An arginine stands midway along an exposed strand of this acyl-CoA thioesterase from an unclassified Chloroflexota bacterium, with acidic residues nearby and a helix alongside. Here a 64-residue minibinder is modelled against that site. None of the designs has been made or tested, so all structures and binding effects are predictions.

Target sequence: MTSTHTYRTADGDLIVETRFRVRFHETDMMGVVHHAAYLTWFEEGRSAFTRAIGYPYARMEKEGVSLAVAEVRARYHRPARYDEEVVVATRLTALLSRGMSFAYEVRRAADGVLLVSGDTKHISVDGQGGARRFPETMRSELEARIKAL

Starting binder: DLNETAYFVDFRADAYRGGQNSPEAAKKVIARILARYGEKAEDYEVLPLDLKGRNLFLAQKKKQ

A model of the two together, with the target as the first chain:
Amino acid sequence: MTSTHTYRTADGDLIVETRFRVRFHETDMMGVVHHAAYLTWFEEGRSAFTRAIGYPYARMEKEGVSLAVAEVRARYHRPARYDEEVVVATRLTALLSRGMSFAYEVRRAADGVLLVSGDTKHISVDGQGGARRFPETMRSELEARIKAL
Amino acid sequence: DLNETAYFVDFRADAYRGGQNSPEAAKKVIARILARYGEKAEDYEVLPLDLKGRNLFLAQKKKQ
């Protein structure tokens, strides 16, 4: 149902795209996607991003780091509708000592029209939910994997 | 063309640094976020939202 495609832009940004059809449960009675449903699409996109670089969230958690969502911003340009095919392009925009940030663009597959854009900020936390530094070795490995692709 | 912007904050996670699970705390954080983007809090309505078991607060610009 969901497919992924990974590429690098001319400016050097690593992009991971997730492509799928809008699901019925994501829409209202008029077939319009709920504003909050895009947050799930963002989550799917960043999960695909970390998998694509070979350092999925499950590995980070095994190594003692979880990423808590601190904030989400979404800009709604045009609605997505039930059964349309969409592409969510996800990129890492910051990798910091205490967290990371992603940016997203949701486009209708049929015509490439930008529907929604957004960004998320995440803080790194330990298994007790307290803020912690991103281990430097983990951050270096993430940077190296992004660069290698 | 909707040209709407919305902000969401998740305060349920024990993983948040000092986060509080209350409408008052959410409004304060949302106001700080809005100020960072050059927005005025009085222009936004703040609504609780439940998405897949996560308690979020949505800040969305009031209709004219």

The arginine is target R73. The binder's first strand pairs with its strand through backbone hydrogen bonds to target V72, A74 and Y76, while the binder's second helix lies over target E71 and R73. Each variant is made from, and compared with, the working design, the best so far.

## Variant 1: G18A

Binder G18, in the first helix, has no steady contact with the target. With alanine there, the variant ranks far better and becomes the working design. A18 makes no steady contact either, but binder D10 and R12 gain backbone hydrogen bonds to target A70 and A68, and binder L2 meets target R78. Alanine favors a helix more than glycine does, so it may steady the fold and let the strand pairing extend.

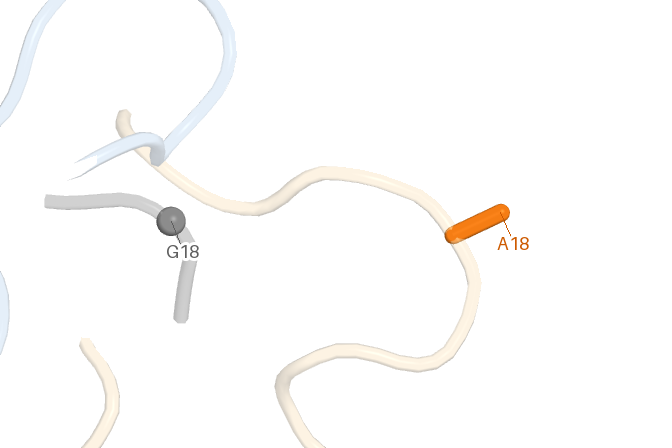
G18A, with the old binder laid onto the new pose and no target residue near enough to draw; close-ups show old side chains in gray, new ones in orange and target residues in blue. The close-ups each come from a single predicted structure, whose polar contacts are dashed; the discussion ignores those that don't recur across predictions.

## Variant 2: Y37R and R54Y

Binder Y37, in the second helix, rests against target R73 and hydrogen-bonds to target D119. Binder R54, in the third strand, forms a salt bridge with target E43. The pair ranks far worse and is dropped. No reliable binding arrangement emerges. Placing a positive charge beside target R73 could be costly, as could losing the salt bridge.

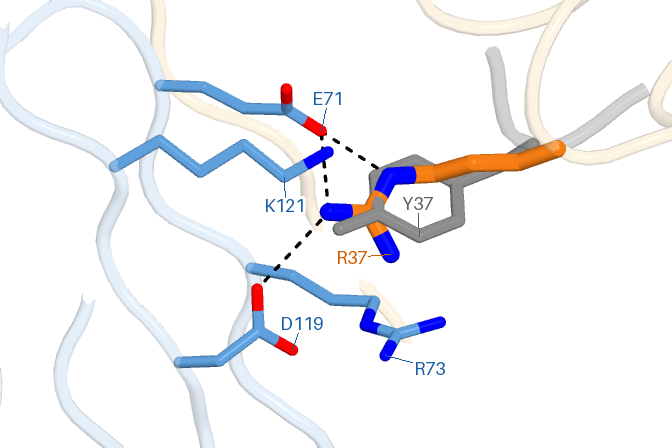
Y37R near target E71, R73, D119 and K121.

## Variant 3: A6I and R12M

Binder A6 bonds through its backbone to target A74. Binder R12, in a loop, lies against target A68 and bonds to its backbone. This variant ranks far worse and is not kept. I6 adds packing against target H35 and Y76, but M12 loses hold, and binder D10's bond to target A70 disappears. That end of the strand pairing seems to loosen, which casts suspicion on R12M.

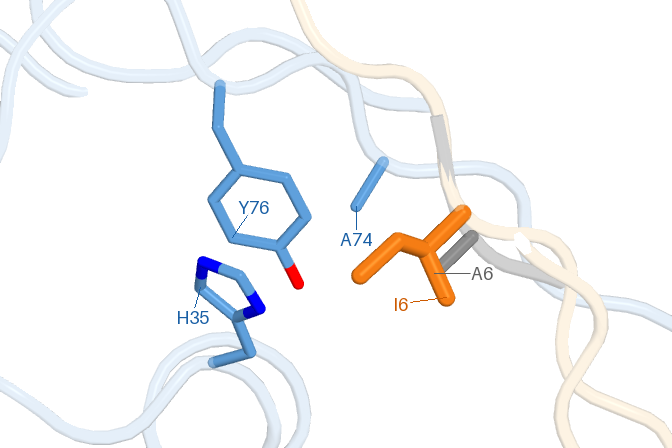
A6I beside target H35, A74 and Y76.

## Variant 4: E4K and R54L

Binder E4 touches target H35 and Y76 and bonds to the latter's backbone, while binder R54 pairs with target E43. Together the edits rank far worse and are discarded. The binder's placement becomes uncertain. Leucine cannot make the salt bridge, though the charge reversal at position 4 may also matter.

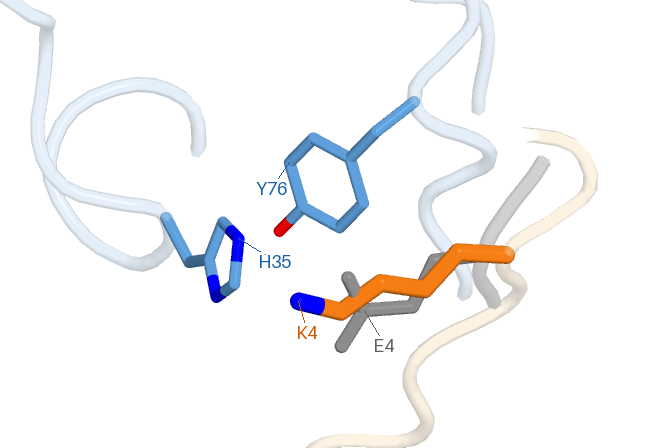
E4K beside target H35 and Y76.

## Variant 5: A6V and Y37W

Binder A6 makes its backbone bond to target A74, and binder Y37 contacts target R73 and D119. The result ranks far worse, leaving the working design unchanged. There is no dependable pose to inspect. Tryptophan is bulkier and lacks tyrosine's hydroxyl, so it may fit poorly, but valine's share is unknown.

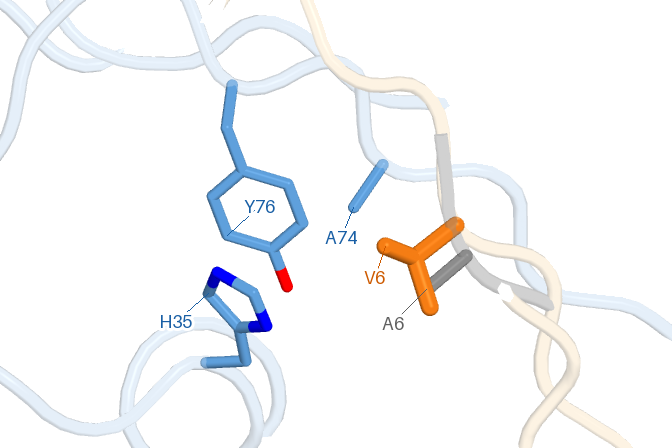
A6V beside target H35, A74 and Y76.

## Variant 6: A6I and L51Y

Binder A6 again contributes only a backbone bond, and binder L51, in the second strand, just grazes target A36 and T40. This combination ranks better, and both edits are carried forward. I6 keeps its bond and packs against target H35 and Y76. Y51 covers target H34, A36 and A37, while binder K52 gains a hydrogen bond to the backbone of target H25. Both larger side chains plausibly fill empty space, though this variant cannot divide the credit.

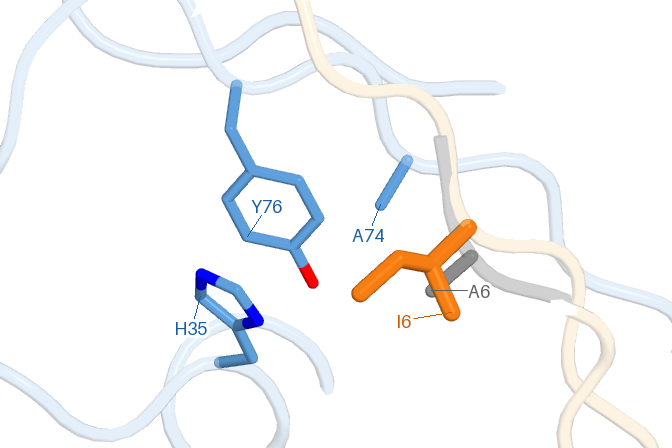
A6I with target H35, A74 and Y76.

## Variant 7: Y51V

Binder Y51, lying over target H34, A36 and A37, becomes valine. The variant ranks worse, so tyrosine stays. V51 has no lasting contact, and the losses elsewhere include binder K52's bond to target H25. Valine is probably too short to reach the start of the target helix.

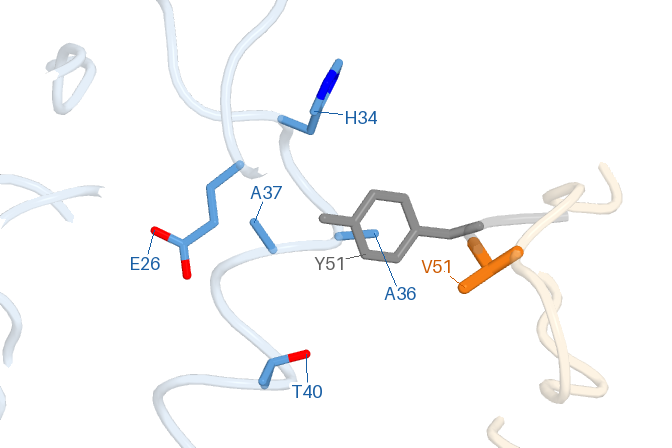
Y51V near target H34, A36, A37 and T40.

## Variant 8: R36A and Y37M

Binder R36 forms a salt bridge with target E71, although it also sits near the like-charged target K121. Binder Y37 leans on target R73. Changing both ranks far worse, and neither edit is kept. The model cannot place the binder with confidence, perhaps because the second helix gives up a charge pair and an aromatic ring at once.

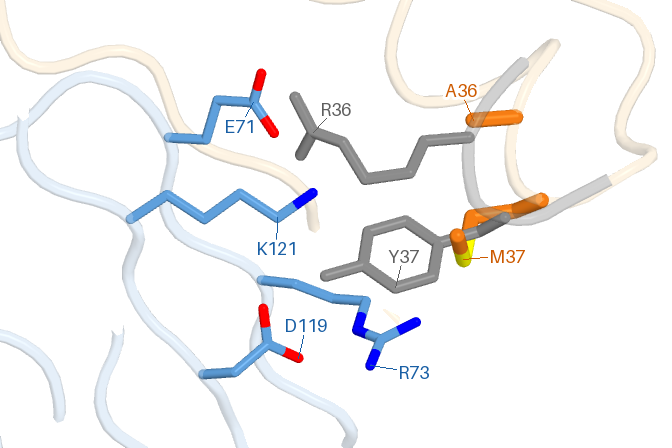
R36A and Y37M near target E71, R73, D119 and K121.

## Variant 9: V9T

Binder V9, in the first strand, only brushes target A70. Threonine ranks far worse and is rejected. T9 makes no steady contact, binder D10 loses its bond to target A70, and binder A15 and V29 leave target A68 and E71. The two side chains have nearly the same shape, so the added hydroxyl may disturb nonpolar packing that positions the strand.

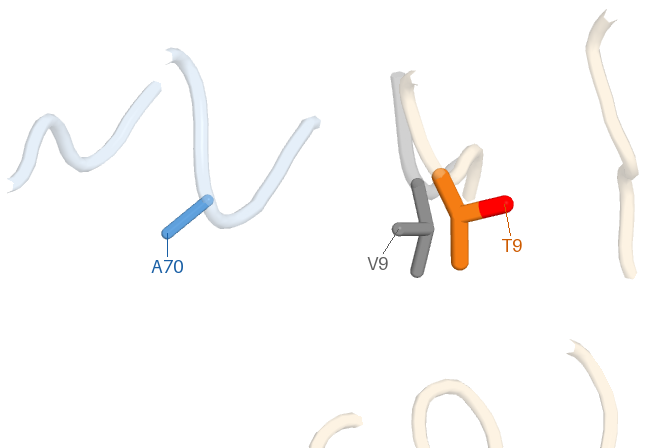
V9T beside target A70.

## Variant 10: Y16S and Q20M

Neither binder Y16, in the first helix, nor binder Q20, in the following loop, now touches the target steadily. The variant ranks better and takes over as the working design. S16 still makes no contact, whereas M20 settles against target V125 and G129. A flexible, nonpolar side chain suits that loop surface and may explain the gain, although neither edit is tried alone.

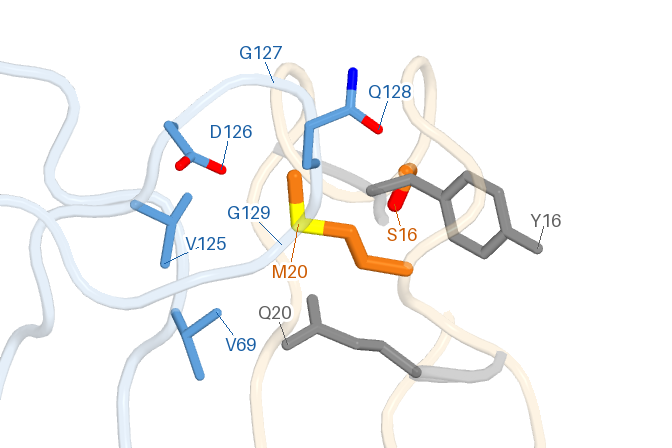
Y16S and Q20M near target V69, V125 and G129.

## Variant 11: Y51L

Binder Y51, still covering target H34, A36 and A37, reverts to leucine. This ranks worse, and tyrosine is retained. L51 only skims target A36, and binder K52 again loses its bond to target H25. Together with the valine result, this suggests that the ring's reach and breadth matter more than nonpolar character alone.

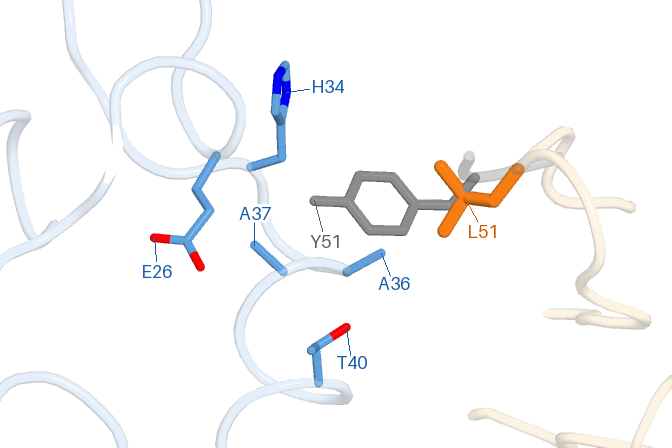
Y51L near target H34, A36, A37 and T40.

## Variant 12: R12I and Y37W

Besides holding target A68, binder R12 now forms a salt bridge with target E43, despite the positive target R46 nearby. Binder Y37 rests on target R73. The edits rank far worse and are set aside. No trustworthy pose remains. Isoleucine cannot pair with glutamate, but Y37W has appeared in another poor variant, so either could be responsible.

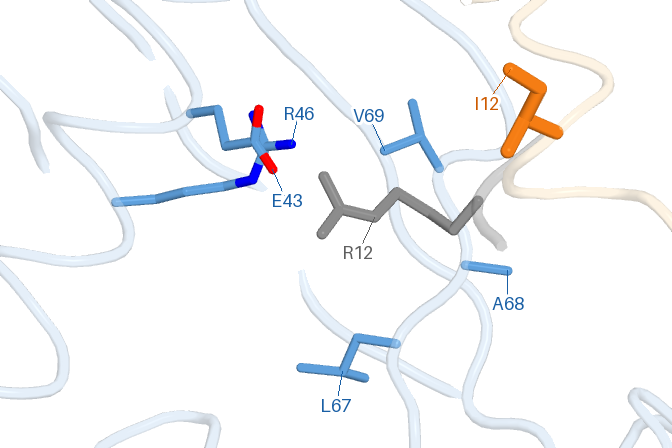
R12I near target E43, R46 and A68.

## Variant 13: I6A and F8M

Binder I6 packs against target H35 and Y76, and binder F8 against target L39 and V72. With both replaced, the design ranks far worse and is not adopted. The backbone bonds survive and M8 touches the same residues as F8, but A6 no longer reaches target H35, and binder M20 leaves target G129. Slimmer side chains probably fill the space between target strand and helix less snugly.

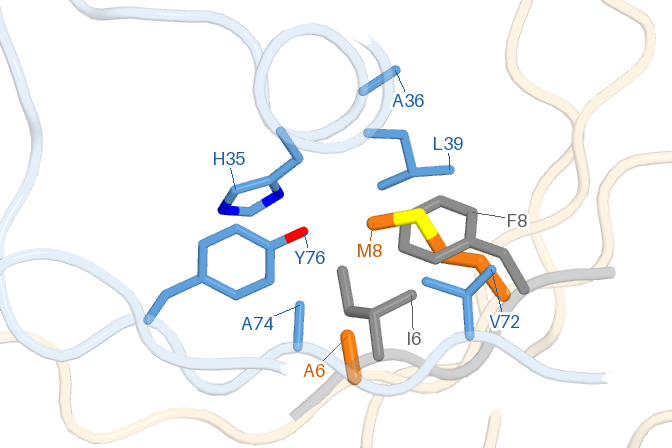
I6A and F8M among target H35, L39, V72 and Y76.

## Variant 14: R32K

Binder R32, in the second helix, makes a salt bridge with target E71. Lysine ranks about the same, and the working design keeps arginine. K32 holds no steady contact, so this bridge looks dispensable, perhaps because binder R36 also pairs with that glutamate.

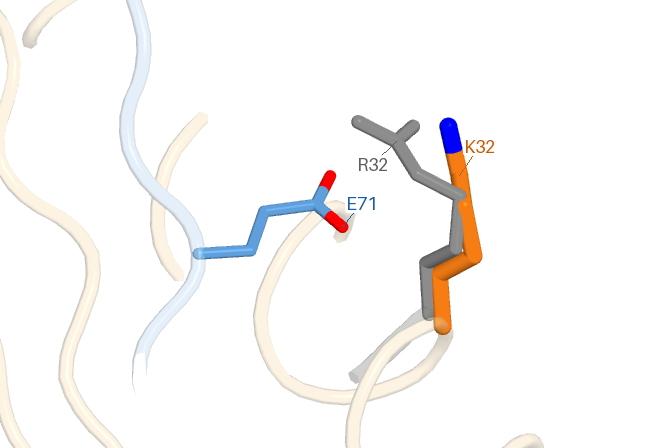
R32K near target E71.

## Variant 15: Y7M and A18Q

Binder Y7 lies against target R73, and binder A18 makes only glancing contact with target G127. The variant ranks far worse and goes no further. Its position on the target is unresolved. Removing a ring from beside the arginine may hurt, or glutamine may crowd the target loop.

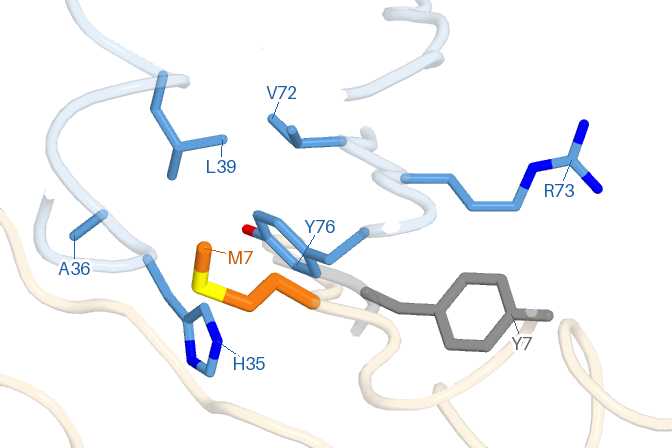
Y7M near target R73 and its surroundings, including V72 and Y76.

## Variant 16: Y37H and Y51L

Binder Y37 contacts target R73, and binder Y51 spans target H34, A36 and A37. The two edits rank far worse and are left behind. H37 still touches target R73 and hydrogen-bonds to it and to target E71, yet the binder shifts. L51 hardly reaches the target helix, and the first strand loses contacts with target V69, A70 and R75. Y51L alone costs less, so histidine probably adds to the damage despite its new bonds.

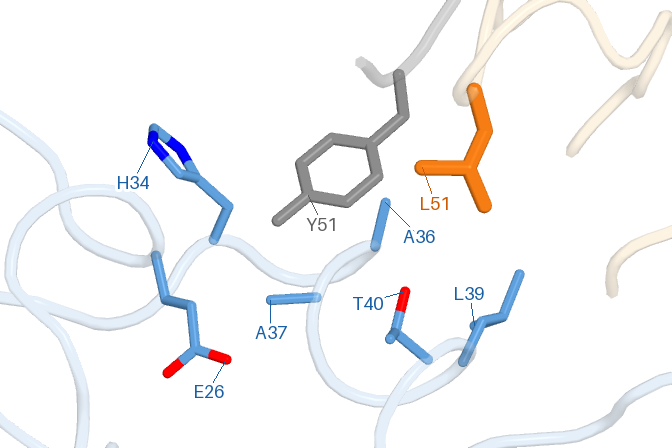
Y51L near target H34, A36, A37 and L39.

## Variant 17: E4R and V9R

Binder E4 bonds to the backbone of target Y76, and binder V9 lightly touches target V69 and A70. Arginine at both positions ranks far worse, so the working design stands. The prediction gives no credible docking. As with threonine, a polar residue at position 9 may upset local packing, though E4R could contribute.

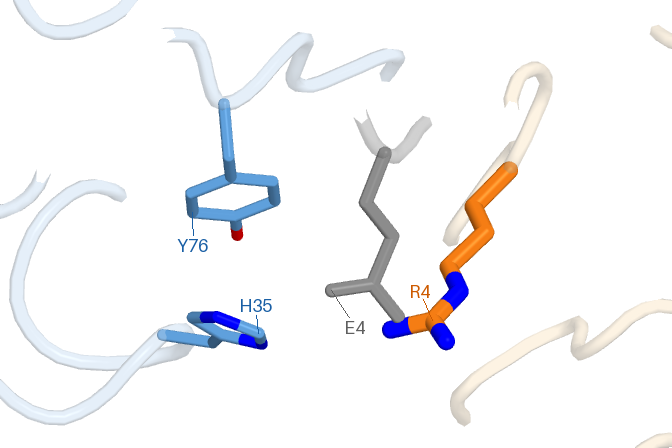
E4R near target H35 and Y76, with the variant laid onto the earlier design's pose.

## The final design

The best design overall is variant 10, carrying A6I, Y16S, G18A, Q20M and L51Y. It ranks far better than the start, and its interface is predicted with confidence.

Final binder: DLNETIYFVDFRADASRAGMNSPEAAKKVIARILARYGEKAEDYEVLPLDYKGRNLFLAQKKKQ

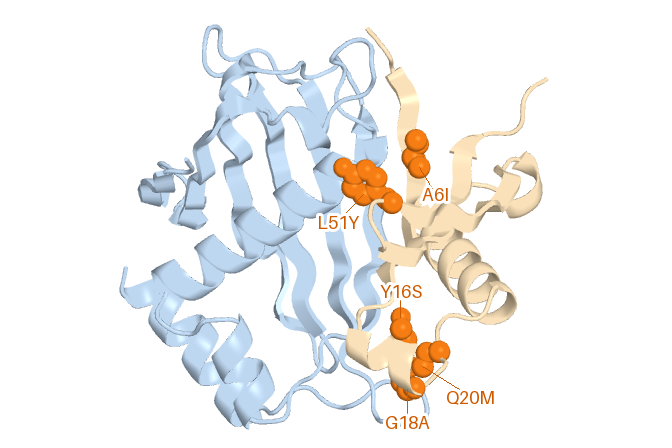
The final complex, with the target in pale blue, the binder in pale orange and side chains that differ from the start as orange spheres.

## What this target wants

The predictions favor a binder strand paired along target A68 to Y76, apparently supported by nonpolar V9 and helix-forming A18 in the binder. The clearest side-chain preference at the interface is binder Y51 over target H34, A36 and A37, where valine and leucine both rank worse.

Evidence from paired edits is less certain. It favors bulky nonpolar residues at binder positions 6 and 8, against target H35, Y76, L39 and V72, and methionine at binder position 20 against target V125. It also supports keeping binder Y7 and Y37 beside target R73, binder R12 and R54 near target E43, and binder R36 near target E71. Binder position 32 tolerates lysine.

The predictions argue against polar residues at binder position 9, smaller side chains at 51, and positive charge at 4, though that last change is never tried alone. Above all, they disfavor edits that loosen the strand pairing, even when new contacts appear elsewhere.